# Variants of a helical minibinder against Lade_1470

The starting design is a 70-residue minibinder with two helices joined by a loop. It sits against a mostly helical surface of its target, the nucleoid-associated protein Lade_1470 from Legionellales.

Starting design: SDGDERAARRAFEVMMAIFRRQLRQVAILGREIREHPSRYTAEQARMLRRIKRIILQKRRDLIQKYADDQ

Target: MDINQNLNNLMKEAQKMQERMQQAQQQLSELTVTGEAGGGMLKIEFNGRHDALKAKINPSLHEDLEMIEDLIVAAINDATRKIEKASKEKISQLTAGLNIPQDFLKEGEK

The two are predicted to dock like this:
């Protein structure tokens, strides 16, 4: 065991922790996705906090309120799925160089 | 907002797990030094203690910041 190598690596990791915390928090909060329905005729943009940011309705849907209502529900559900996927991918990226045990990642998902 | 809280909680949990891993490595190295005192110098032991103090301080700072933001 080369203890000097291990000590140096731990020191470097410890010194970077504040920066990593700030980056993780910001990146997870700032994720954006676009939920879509009706082949893209209705789109709603969301962020990683699950805030709706903007919506776009194709003008061809005018006067069909029942269809618009159904597409809104579908676009929200699509966005929710995409946020969860993007969040998992971002967590994986943020932890890739840290050799985090896999059981921790499963616990964080529970 | 609730979404801000959820993102902050996930980031906090990731960082707490990283601190736990680092402290586990500190404990492994500390055990090695204690079990084989003729293999290691006082300087190496002091460096490990300094590393532990830095990690614990960073963890306290994170916990305080998270509590302040709640």
């Amino acid at each position: 065991m080369d203890i000097n190598q291990n000590l140096n690596n731990l020191m470097k990791e410890a010194q970077k922790m504040q920066e990593r915390m700030q980056q993780a928090q910001q990146q997870l909060s700032e994720l954006t996705v676009t939920g879509e329905a009706g082949g893209g005729m209705l789109k709603i943009e969301f962020n990683g906090r699950h805030d709706a940011l903007k919506a776009k309705i194709n003008p061809s849907l005018h006067e069909d309120l029942e269809m618009i209502e159904d597409l809104i529900v579908a676009a929200i559900n699509d966005a929710t799925r995409k946020i969860e996927k993007a969040s998992k991918e971002k967590i994986s990226q943020l932890t890739a160089g840290l050799n985090i045990p896999q059981d921790f990642l499963k616990e964080g998902e529970k | 907002s609730d979404g801000d809280e959820r993102a902050a909680r996930r980031a906090f949990e990731v960082m707490m797990a990283i601190f736990r891993r680092q402290l586990r490595q500190v404990a492994i190295l500390g055990r090695e030094i204690r079990e084989h005192p003729s293999r290691y110098t006082a300087e190496q032991a002091r460096m490990l203690r300094r590393i532990k103090r830095i990690i614990l301080q960073k963890r306290r700072d994170l916990i305080q910041k998270y509590a302040d933001d709640q």

The binder's first helix runs from target R49 and E84, past F104 and M17, to the target's N-terminus. Its second helix returns along target L7, L10, M11 and A14. All structures and outcomes here are computed, with nothing measured in a laboratory.

Each variant is made from and compared with the reference, meaning the best design so far. The starting design is the first reference.

## 1. I51L

After I51L, is the binder predicted to bind more or less avidly?

Less avidly, so I51 stays. This second-helix residue rests against target L7, L10 and M11, and with leucine no reliable pose emerges. The two side chains are equally large and both nonpolar, which suggests that the position of the branch matters here.

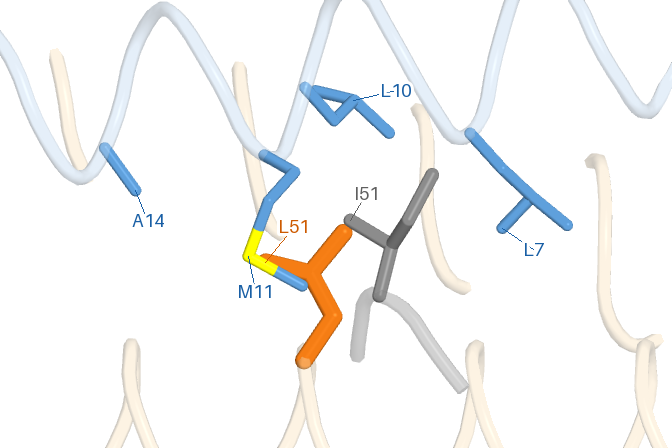
I51L near target L7, L10, M11 and A14, with the old side chain gray, the new one orange and target residues blue. These views use one predicted model apiece and draw its polar contacts as dashes; a bond that most other predictions lack is treated as absent in the text.

## 2. G3E

Would G3E tighten or loosen the modelled grip on the target?

Loosen it, and the change is dropped. Binder G3, early in the first helix, shares a backbone hydrogen bond with target R49. Glutamate might seem a good partner for arginine, but the variant cannot be placed with confidence. The close backbone approach may depend on glycine's small size or flexibility.

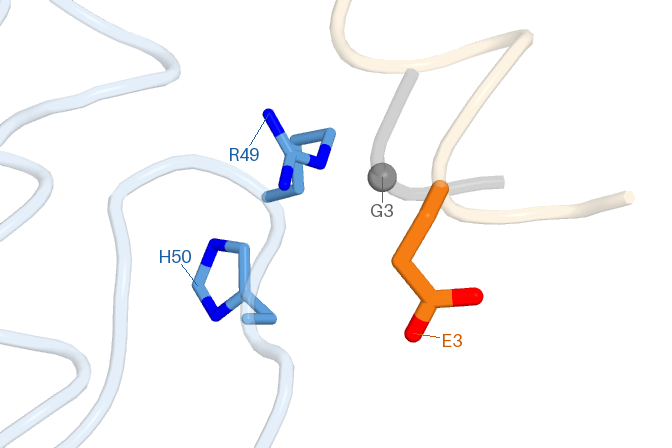
G3E beside target R49 and H50.

## 3. R10V

With R10V, would the binder be expected to hold the target more firmly?

No, about as firmly as before, so the reference stands. In the first helix, R10 forms a salt bridge with target E84 and a hydrogen bond with S87. Valine makes neither and only grazes target I91, so those polar links appear dispensable.

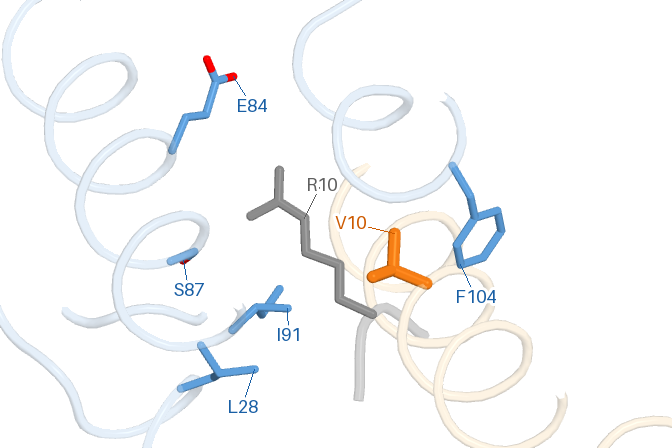
R10V with target E84, S87 and I91.

## 4. L29A

Would you expect L29A to help the binder engage the target?

No, it is predicted to hinder engagement, and L29 is kept. Late in the first helix, this leucine lies against target M1 and N6. The alanine variant has no dependable pose, perhaps because a methyl group is too short to support the target's N-terminal end.

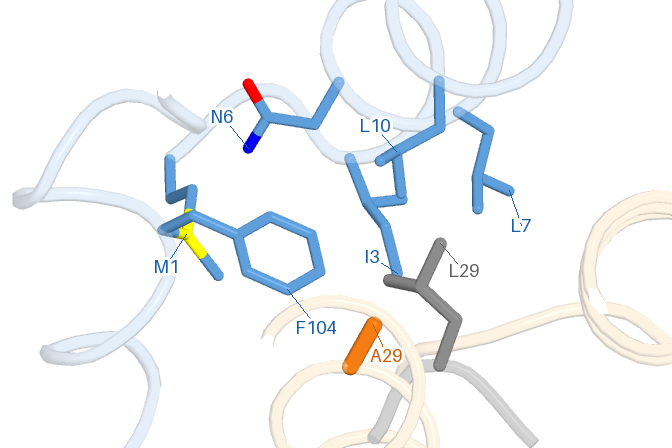
L29A near target M1, I3 and N6.

## 5. R21Q

Is R21Q predicted to improve on the reference?

No, the two are roughly equal, and R21 remains. From the middle of the first helix, arginine pairs with target E13 and hydrogen-bonds to the backbone of L98 and N99. Glutamine merely brushes N99. Exposed polar groups can also bond with water, which may be why losing this network costs so little.

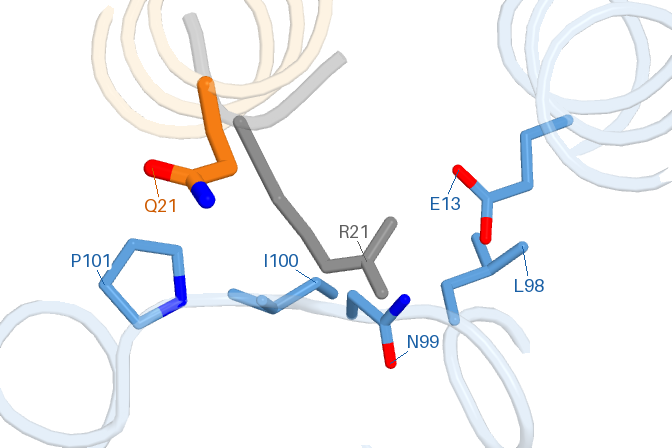
R21Q with target E13, L98 and N99.

## 6. D69A

Does D69A make predicted binding more or less avid?

Far more avid, and this variant becomes the reference. Near the end of the second helix, D69 has no lasting target contact, while alanine lightly touches target S87, K88 and I91. The pose shifts: binder D4 stops packing against target R49 and forms a salt bridge with K85, though close to the like-charged E89, and binder E5 pairs with target K88.

Alanine's own contacts seem too light to explain so large a gain. Removing a charge near the nonpolar target I91 may let the binder settle differently.

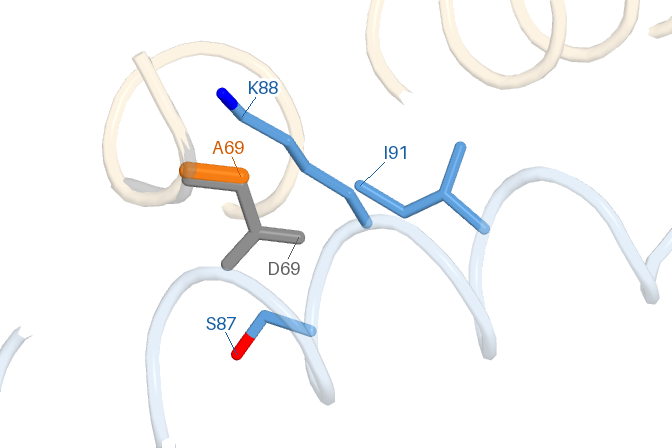
D69A near target S87, K88 and I91, with the old binder laid onto the new pose.

## 7. M47K

If the binder carried M47K, would its predicted hold be firmer?

No, far less firm, so M47 stays. This second-helix methionine covers target L7 and M11. Lysine keeps L7 and hydrogen-bonds to target N8, but gives up M11. The pose also shifts, breaking the salt bridges of binder D4 and E5. A new hydrogen bond apparently cannot pay for putting a charge on this oily patch.

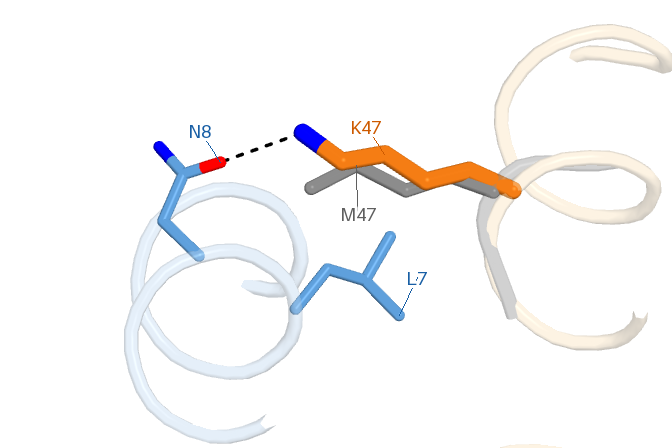
M47K near target L7 and N8, with the old binder superposed on the new pose.

## 8. L48Y

Should L48Y help this binder engage the target?

No, it is expected to hinder engagement severely and is set aside. Binder L48, on the second helix, also meets target L7. Tyrosine yields no trustworthy pose to inspect, but its larger ring and polar hydroxyl plausibly fit poorly where two leucines meet.

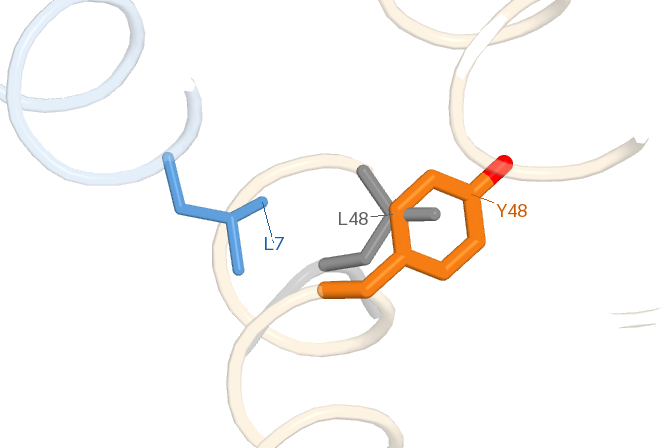
L48Y beside target L7, with the old binder overlaid on the new pose.

## 9. Q44K

Is Q44K expected to tighten or loosen the grip?

Loosen it greatly, so Q44 is retained. Early in the second helix, glutamine hydrogen-bonds to target N4 and leans on L7. The lysine variant's placement is uncertain. A neutral amide can both donate and accept hydrogen bonds, which may suit this spot better than a charged group that only donates.

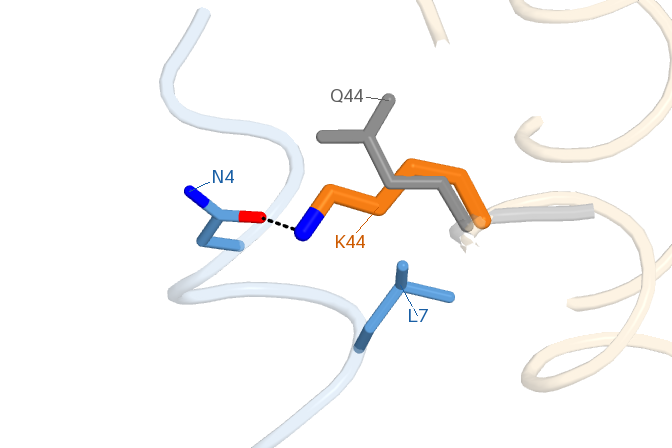
Q44K near target N4 and L7, with the old binder laid onto the new pose.

## 10. I55A

Given I55A, would the modelled binder hold on more firmly?

No, about as firmly, and the reference is unchanged. Binder I55, on the second helix, only skims target A14, and alanine has no consistent contact. Nearby packing adjusts, with binder I54 trading target M11 for Q18. Position 55 appears marginal to the interface.

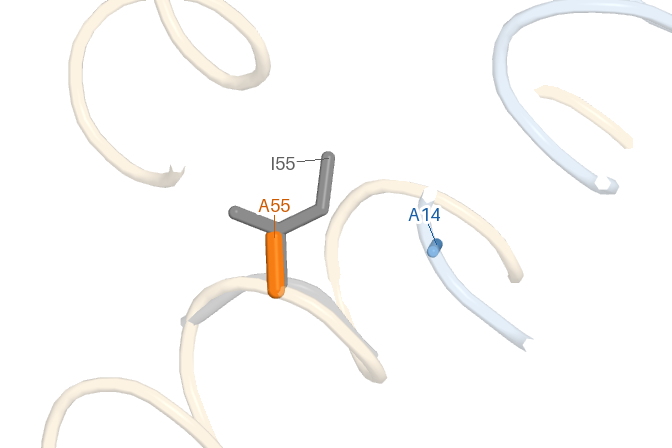
I55A beside target A14.

## 11. K65F

Would you expect K65F to aid engagement?

Yes, it is predicted to help, and D69A+K65F becomes the reference. Late in the second helix, lysine touches and hydrogen-bonds to target Q25. Phenylalanine gives up the bond but reaches target A24, Q25, L28 and I91, while binder L62 gains contact with target M21. This largely nonpolar patch seems to prefer an uncharged side chain.

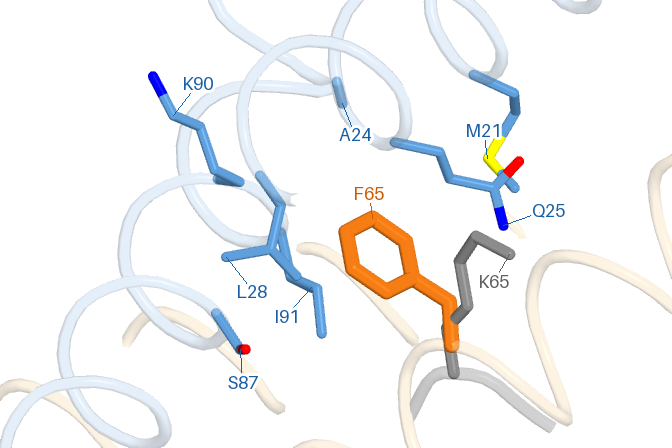
K65F among target A24, Q25, L28 and I91.

## 12. L62D

Is the L62D variant a predicted improvement on the reference?

No, it is a large step backward, so L62 stays. Both leucine and aspartate contact target M21 from the second helix. Since the partner is the same, chemistry is the likely cause: a carboxylate pressed against methionine sheds water without finding an opposite charge.

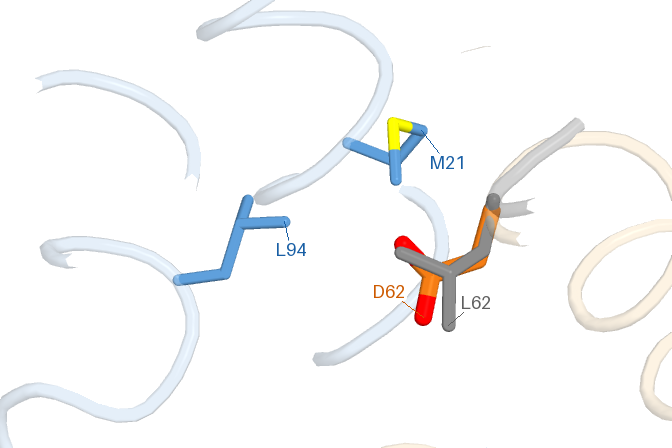
L62D with target M21 and L94.

## 13. M15Y

After M15Y, is computed binding more or less avid?

Less avid, and M15 is kept. In the first helix, methionine fits against target M17, L94 and T95. Tyrosine keeps these, adds M21 and L98, and hydrogen-bonds to the L94 backbone, while binder I54 loses target A14. The richer local contacts do not explain the decline, though a rigid ring may strain the fit.

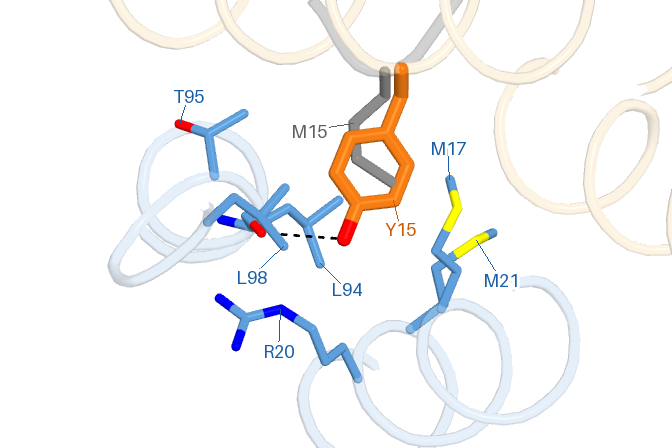
M15Y among target M17, M21, L94, T95 and L98.

## 14. M15W

Would M15W tighten or loosen the predicted grip?

Loosen it, so the reference again stands. Tryptophan retains target M17 and L94, exchanges T95 for L98, and bonds to the L94 backbone. Both aromatic replacements gain that bond and still fare worse, suggesting that this site favors methionine's slim, flexible chain.

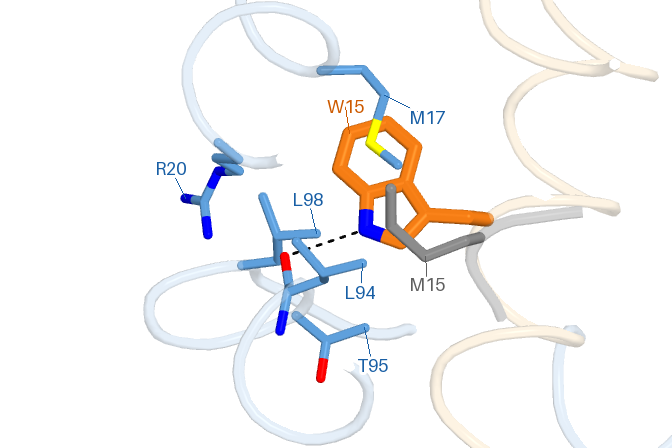
M15W among target M17, L94, T95 and L98.

## 15. A11S

Were the binder to carry A11S, would a firmer hold be predicted?

No, about the same hold, and A11 remains. This first-helix alanine nestles against target I91 and S92. Serine instead sits against S92 and T95, hydrogen-bonding to T95 and the S92 backbone. The small hydroxyl seems to fit, with its new bonds perhaps only replacing those it would make with water.

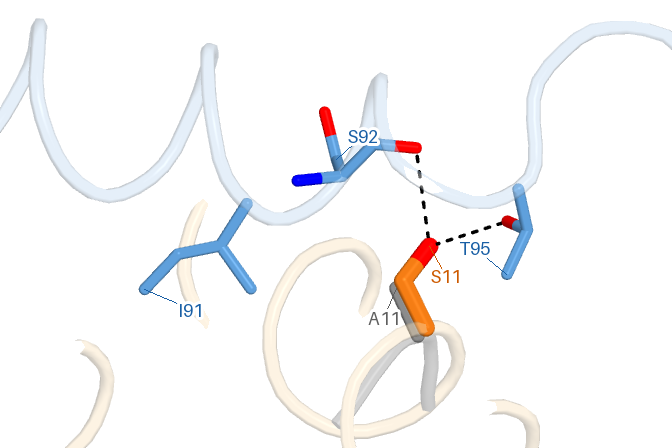
A11S with target I91, S92 and T95.

## 16. A17S

Is A17S likely to help the binder engage?

No, predicted engagement seems unaffected, and the change is not adopted. Binder A17, on the first helix, lies against target F104, whereas serine only grazes F104 and E107. The salt bridge from binder R24 to target E107 also disappears, so it does not look essential.

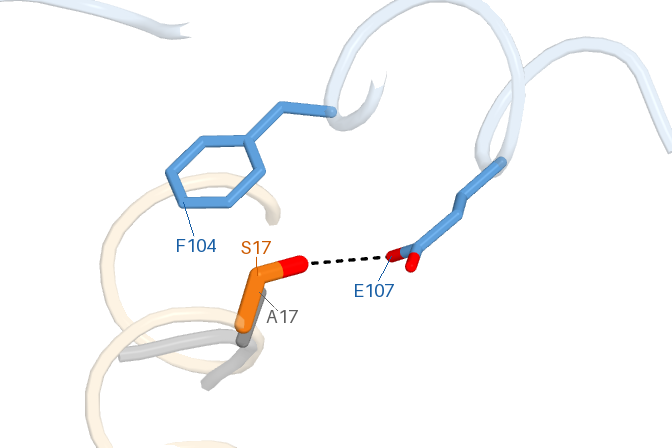
A17S near target F104 and E107.

## 17. A11V

Does the prediction put A11V ahead of the reference?

No, far behind, so A11 stays. Valine keeps alanine's contacts with target I91 and S92 and adds T95, which binder V14 loses. Binder R24 also parts from target E107, but A17S tolerates that loss. Since serine is accepted at position 11, the likelier problem is valine's branched bulk where the helices approach closely.

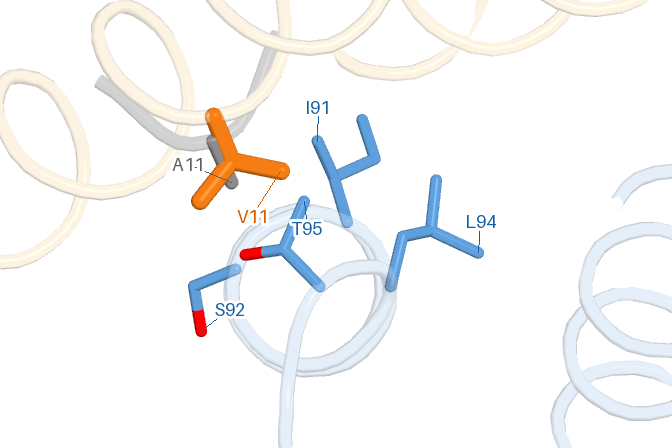
A11V with target I91, S92, L94 and T95.

## 18. F65T

Following F65T, is the binder expected to bind more or less avidly?

Apparently neither, and F65 is carried forward. Of the ring's target partners, A24, Q25, L28 and I91, threonine keeps only I91. Elsewhere, binder I54 gains target Q18 and binder K58 gains target M21. These contacts may compensate, or the benefit of K65F may owe more to removing lysine than to adding a ring.

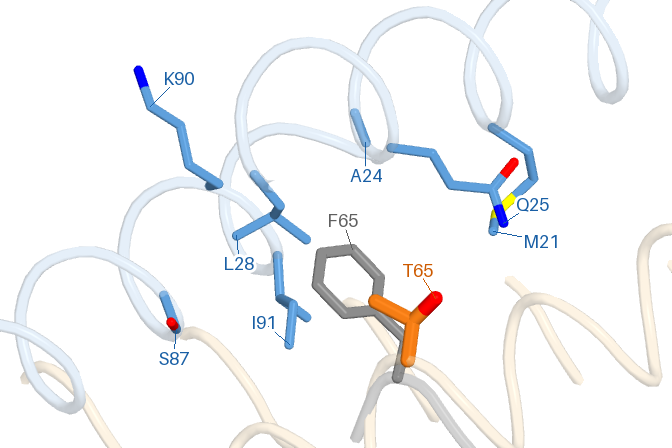
F65T among target A24, Q25, L28 and I91.

## 19. D4Q

Does D4Q tighten or loosen the computed grip?

Probably neither, so D4 remains. Early in the first helix, aspartate is attracted to target K85 but lies near the negative E89. Glutamine instead rests against target K85 and K88 and hydrogen-bonds to the K85 backbone. Losing an attraction and a repulsion together may leave the balance level.

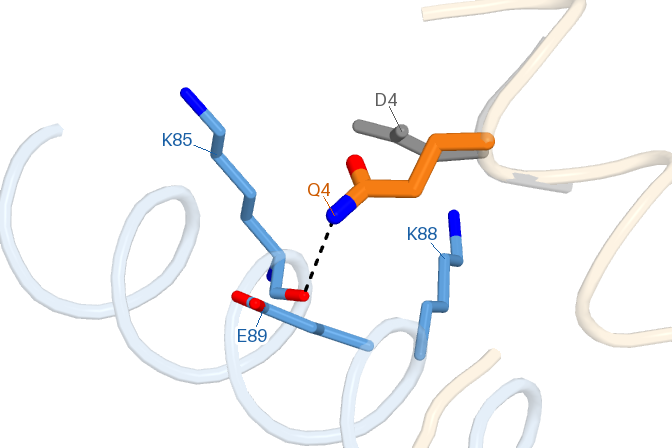
D4Q near target K85, K88 and E89.

## What the target wants from a binder

The highest-ranked design is D69A+K65F, predicted to bind far better than the start.

Its sequence: SDGDERAARRAFEVMMAIFRRQLRQVAILGREIREHPSRYTAEQARMLRRIKRIILQKRRDLIQFYADAQ

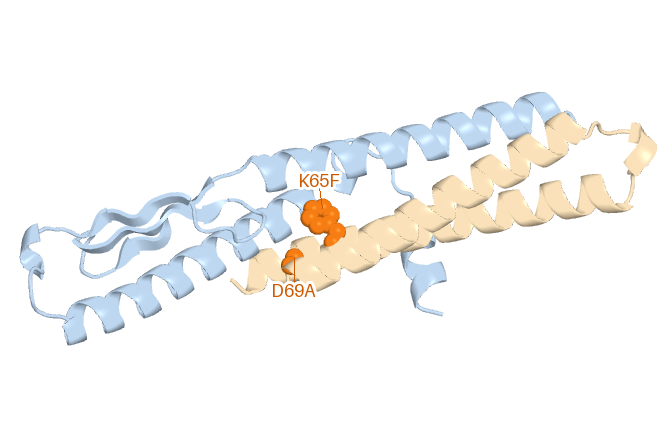
The final complex, with the target pale blue, the binder pale orange and the side chains changed by D69A+K65F as orange spheres.

The predictions favor well-fitted nonpolar side chains along the target's helices. Binder M47, L48 and I51 cover the patch formed by target L7, L10 and M11, supported by binder L29 and the neutral amide of Q44. Farther along, binder position 62 favors leucine against target M21, position 15 prefers methionine to a large aromatic, and position 11 suits a small residue such as alanine or serine.

Near target I91, the predictions favor uncharged binder residues: phenylalanine or threonine at 65, and alanine at 69. Binder positions 4, 10, 17, 21 and 55 each tolerate the one replacement tried, even where a salt bridge is lost.

The changes to avoid, by these predictions, are lysine at binder position 44 or 47, aspartate at 62, extra bulk at 11, 15 or 48 and, as tested in the starting pose, glutamate at 3, a shortened side chain at 29 or altered branching at 51. Matching shape and polarity appears to matter more to this target than adding contacts or hydrogen bonds.